# Varying a minibinder against a LUD domain-containing protein

The surface this binder covers, on a LUD domain-containing protein from Pseudomonadota, consists of an exposed strand edge, a neighbouring helix and the loops around them. The binding effects and structures described here are computed estimates, which only experiments could confirm.

Target sequence: MSARERILARIGTAIGNHDAEIDAYLVEHPRGPAPALRDNLITHFRERALQLSSDVIEVAHPGEIPAQVAHYLAERGLPPRGACWPVVGSLPWGEANLEIAVRGANSQDMVGITGTFCAIAETGTLMMLSGPETPPSNSLLPETHIAILNTRRIVASMEDAWDLLRKEHKAPPRAVNFISGPSRTADIEQTVTLGAHGPYRVLIILVNA

Starting binder, 70 residues: SDPNELILRFHMRGLFTEAHAEYQARQWIDYFFPGEEFEIEIESESDDEDGEIGEDTKVTYRVTMRRLRR

This is the structural model for those sequences.
Amino acid sequence: MSARERILARIGTAIGNHDAEIDAYLVEHPRGPAPALRDNLITHFRERALQLSSDVIEVAHPGEIPAQVAHYLAERGLPPRGACWPVVGSLPWGEANLEIAVRGANSQDMVGITGTFCAIAETGTLMMLSGPETPPSNSLLPETHIAILNTRRIVASMEDAWDLLRKEHKAPPRAVNFISGPSRTADIEQTVTLGAHGPYRVLIILVNA
Amino acid sequence: SDPNELILRFHMRGLFTEAHAEYQARQWIDYFFPGEEFEIEIESESDDEDGEIGEDTKVTYRVTMRRLRR
């Protein structure tokens, strides 16, 4: 049994201590986050991500993801194909007529599909750890990044995200990527677009498992 | 890729500064490599077309951390 399998089996249980926001909650909510705090984190993250021009879709279970992705790509005239991380490779992409390869993305891929280590509600930020099975190319090279995020892994602050990393990983990842929305949508007055600055489109699929 | 090289990439919006990026890198170093010296290089870019940085400005920082002692 791999260390990765043991880590995955414990997903959704770690909430670390953190700065002044936690102190405020401890005054009102003794020890640990209350259910209302968790709901506030999900809502705040969604609102911030939308404000930063990410698209957000919620699903009740992972089986719904392929159909939602197929619809999203069709609506935007994007090809029904892409590259994904192994962790999302077992989804029934073929049932939605999607050709999703389990591999790192290259410059010809228009769609990259990833999981997410965690997300930061305060800034609407995705935190991505790079590794052999989580290449950063899938989130950084294609024009469209689709990130699959379990709502139980939304934390309040970047410091909480580091606490989560410290609890779950004994060895440093080679790279960590923080993504707070796509490039600002270009209007007539704005010309900044994609490239080395991250994806042009970000779709976040929140899984409420 | 260099096995002694570790990277943080921040594709952020708003008032996230170079100092914030360096602080986060130091937190990461202090946890995984306590007491070790690192060379830190920060490459930065913003899309502030008018030279102003506001809440909606995209800023990108690439922080390269190289361990000095092998």

The binder's first strand pairs with the backbone of target R174, V176, F178 and S180, while its helix lies against target M158, W162, R166 and P172. Each variant is made from, and compared with, the best design so far, called the parent. All replacements are in the binder.

## L6P/E55D

Problem: What happens with L6P in the first strand and E55D in a loop?

Solution: The variant is predicted to bind worse and is dropped. Binder L6 rests against target R174, whereas proline finds no lasting partner; neither residue at 55 has one. The strand pairing slips, with binder R9 and H11 taking over from I7 opposite target R174 and V176. Proline suits strands poorly and is the likelier cause, though it is not tested alone.

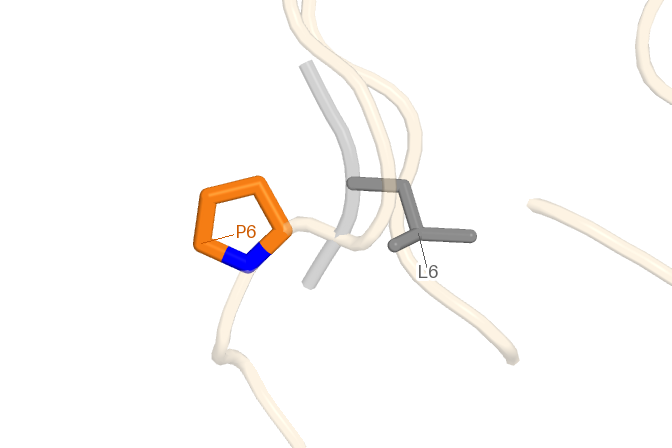
L6P, with the old binder overlaid on the new pose, the old side chain gray and the new orange; target residues, blue in other close-ups, are too distant to appear. Dashes in these pictures mark polar contacts in a single prediction; the description keeps to bonds found in a majority of the models.

## E49D

Problem: Does shortening an acidic loop residue with E49D matter?

Solution: Predicted binding is about the same, and the parent stays. Neither side chain keeps in contact with the target.

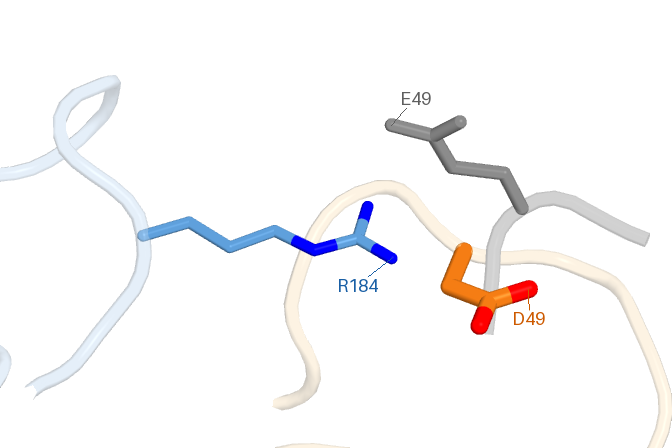
E49D near target R184, with the old binder overlaid on the new pose.

## L8Y

Problem: How does the first strand take the bulkier L8Y?

Solution: The variant is expected to bind comparably and is not kept. Leucine touches target W162 and V176, while tyrosine meets P172, P173 and R174 in a shifted pose. Binder R9 again displaces I7 opposite target R174, so slipped pairing need not weaken predicted binding.

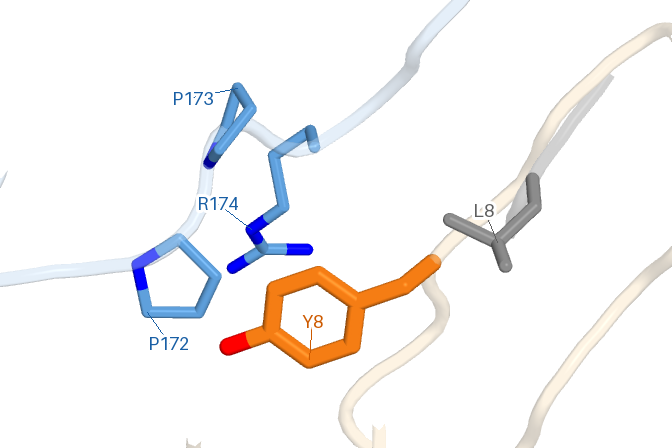
L8Y in overlay, beside target P172, P173 and R174.

## L6E/W28S

Problem: What follows from combining L6E in the strand with W28S in the helix?

Solution: The pair is predicted to destabilize the complex, so the parent stands. Glutamate loses leucine's contact with target R174. Serine still reaches target W162 but gives up P172, and the strand slips again. Lost hydrophobic packing is a plausible cause, at either position or both.

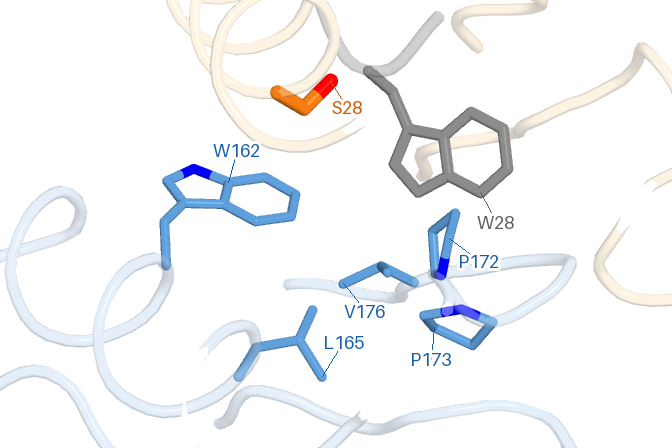
W28S among target W162, L165, P172, P173 and V176.

## F10L

Problem: What does exchanging a ring for a branched chain, F10L, do in the first strand?

Solution: This variant is expected to be a stronger binder and becomes the parent. Phenylalanine contacts target M158 and F178, and leucine keeps only F178. Binder L8 now also reaches target F178 and binder Q27 meets target W162, although binder H11 and M12 lose some packing. The smaller side chain may let its neighbours settle more favourably.

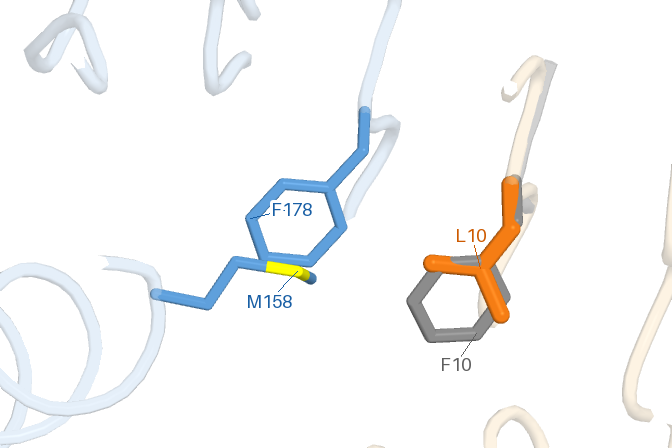
F10L beside target M158 and F178.

## F32W

Problem: Does a larger aromatic on the helix, F32W, change things?

Solution: No clear change in binding is predicted, and F32 stays. Tryptophan retains target L165, A171 and P172, adds R166 and hydrogen-bonds to the K170 backbone. The contacts do not explain why these additions bring no benefit.

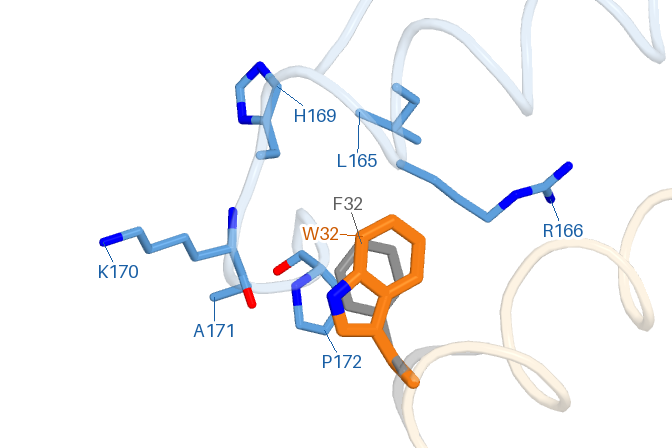
F32W with target L165, R166 and the loop from H169 to P172.

## Y31F

Problem: What if Y31F removes a hydroxyl from the helix?

Solution: The modelled complex is about as stable, and the parent is retained. Either ring leans on target R166, suggesting that the hydroxyl contributes little.

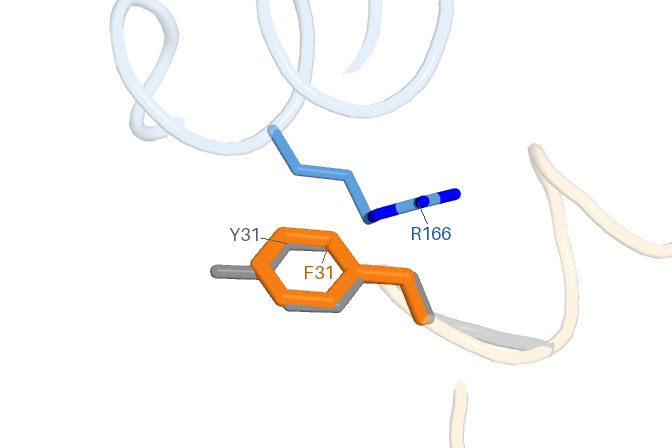
Y31F next to target R166.

## Y23F

Problem: How does the same exchange fare earlier in the helix, as Y23F?

Solution: Expected affinity holds level, so Y23 remains. Both residues only graze target E159, leaving the hydroxyl little apparent role in this pose.

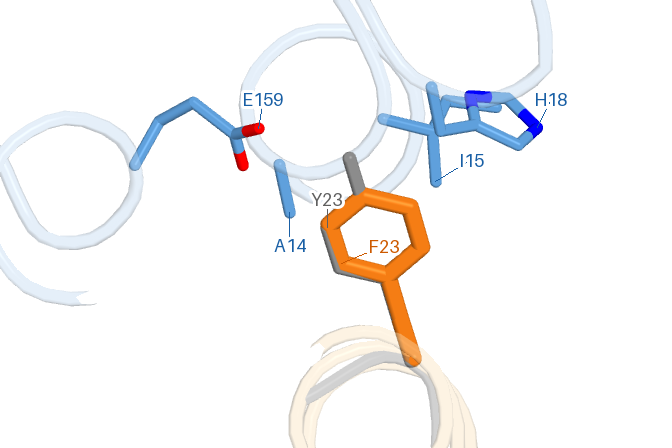
Y23F in overlay, with target A14, I15, H18 and E159.

## W28Y

Problem: What comes of a smaller aromatic in the helix, W28Y?

Solution: The variant is predicted to bind much like the parent and is set aside. Tryptophan spans target W162 and P173 through V176. Tyrosine keeps W162 and V176 and hydrogen-bonds to the P173 backbone, which may offset its narrower coverage.

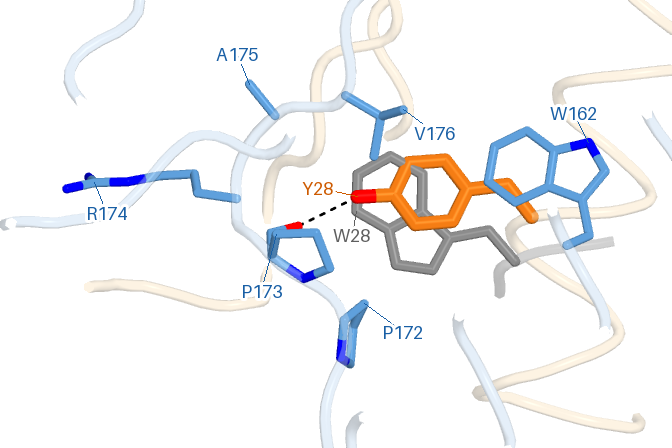
W28Y against target W162 and P173 through V176.

## I7F/D48S

Problem: What is the effect of I7F in the first strand together with D48S in a loop?

Solution: The pair is predicted to stabilize the complex, and both replacements carry forward. Phenylalanine preserves the backbone hydrogen bonds to target R174 and V176 and adds packing against R174, A175 and L194. The pose shifts, bringing binder M12 to target T123 but separating binder L8 from target W162. Position 48 has no steady partner before or after, so I7F is the likelier contributor, though no variant isolates it.

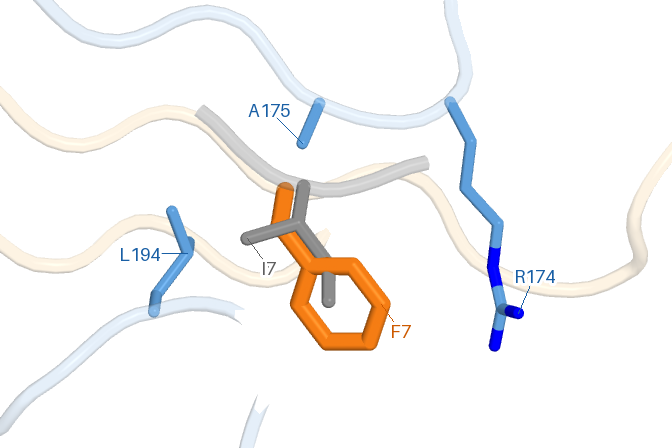
I7F with target R174, A175 and L194.

## F16Y

Problem: Does adding a hydroxyl in a loop, F16Y, make a difference?

Solution: Computed binding hardly moves, and F16 stays. A glancing contact with target M158 gives way to an equally light one with T123.

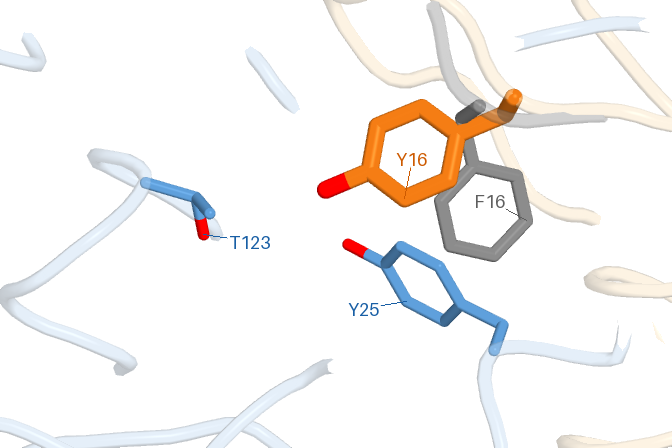
F16Y in overlay, near target Y25 and T123.

## E5N

Problem: What happens when E5N removes a charge early in the first strand?

Solution: The variant is expected to be an equivalent binder and is not adopted. Both residues merely brush target R174, so glutamate's charge probably does little here.

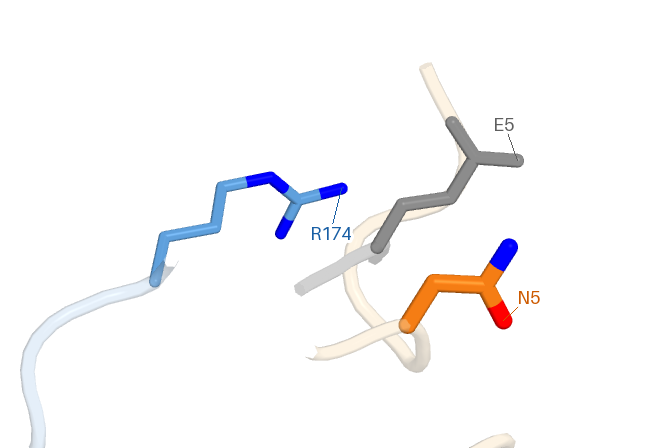
E5N beside target R174.

## Y31R

Problem: How does a positive charge on the helix, Y31R, fare?

Solution: The variant is predicted to bind better and becomes the parent. Tyrosine contacts only target R166, whereas arginine lies along W162, D163 and R166, with a salt bridge to D163 and a backbone hydrogen bond to R166. As the pose shifts, binder L8 regains target W162, while binder H11 loses some hydrogen bonding. Since phenylalanine makes no difference here, arginine's charge and reach are the probable advantage.

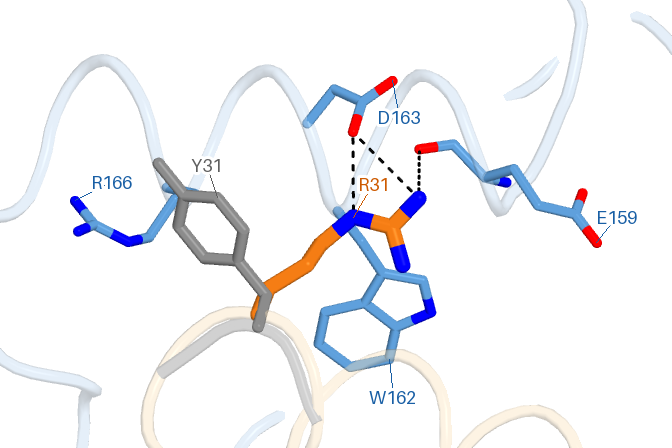
Y31R in overlay, with target E159, W162, D163 and R166.

## F7R

Problem: What does arginine do in the first strand, as F7R?

Solution: Predicted stability is essentially unchanged, and F7 is kept. The backbone bonds to target R174 and V176 survive, but this position stops packing against R174 and A175. Binder L6 picks up target R174, perhaps compensating, so the ring appears dispensable in this parent.

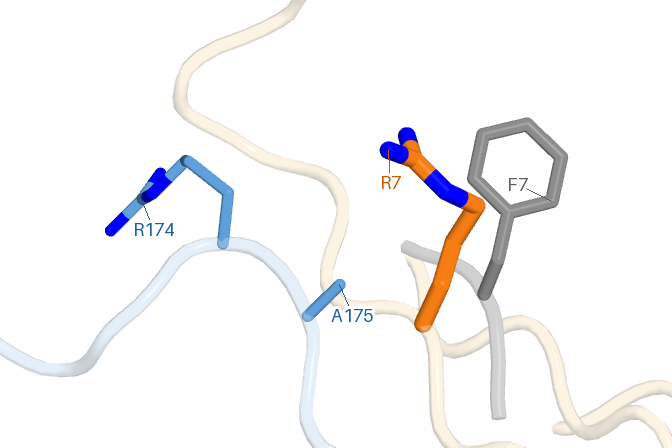
F7R next to target R174 and A175.

## H11I/W28F

Problem: What results from H11I in the strand plus W28F in the helix?

Solution: Together they are predicted to leave binding about where it is, and the parent stands. Isoleucine keeps the backbone pairing with target F178 and S180 and adds contact with I179 and S183. Phenylalanine holds most of tryptophan's partners, trading target A175 for L165. Both replacements may be neutral, or their effects may cancel.

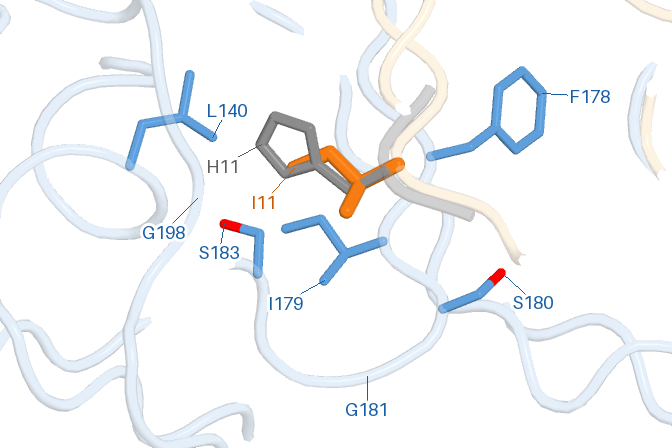
H11I among target L140, F178 through G181, S183 and G198.

## The final design: I7F/F10L/Y31R/D48S

The best design overall is predicted to bind far better than the start, and its interface is modelled with confidence.

Final binder: SDPNELFLRLHMRGLFTEAHAEYQARQWIDRFFPGEEFEIEIESESDSEDGEIGEDTKVTYRVTMRRLRR

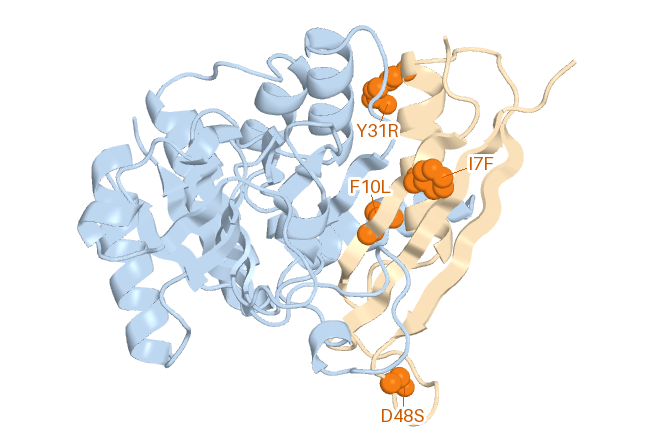
The whole final complex, with the target pale blue, the binder pale orange and the side chains that differ from the start as orange spheres.

## What this target wants from a binder

The predictions favor a strand whose positions 7, 9 and 11 pair with the target backbone from R174 to S180. That pairing tolerates different side chains at 7 and 11. Leucine is preferred to phenylalanine at binder position 10, against target F178, with binder L8 packing alongside.

On the binder helix, they favor an aromatic at 28 against target W162 and V176, an aromatic at 32 against target L165, A171 and P172, and arginine at 31 within reach of target D163. Conservative replacements at peripheral binder positions 5, 16, 23 and 49 offer little. The changes to avoid are proline or glutamate at 6 and a small polar residue at 28, with the caveat that each is predicted to weaken binding only as part of a pair and none is tested alone.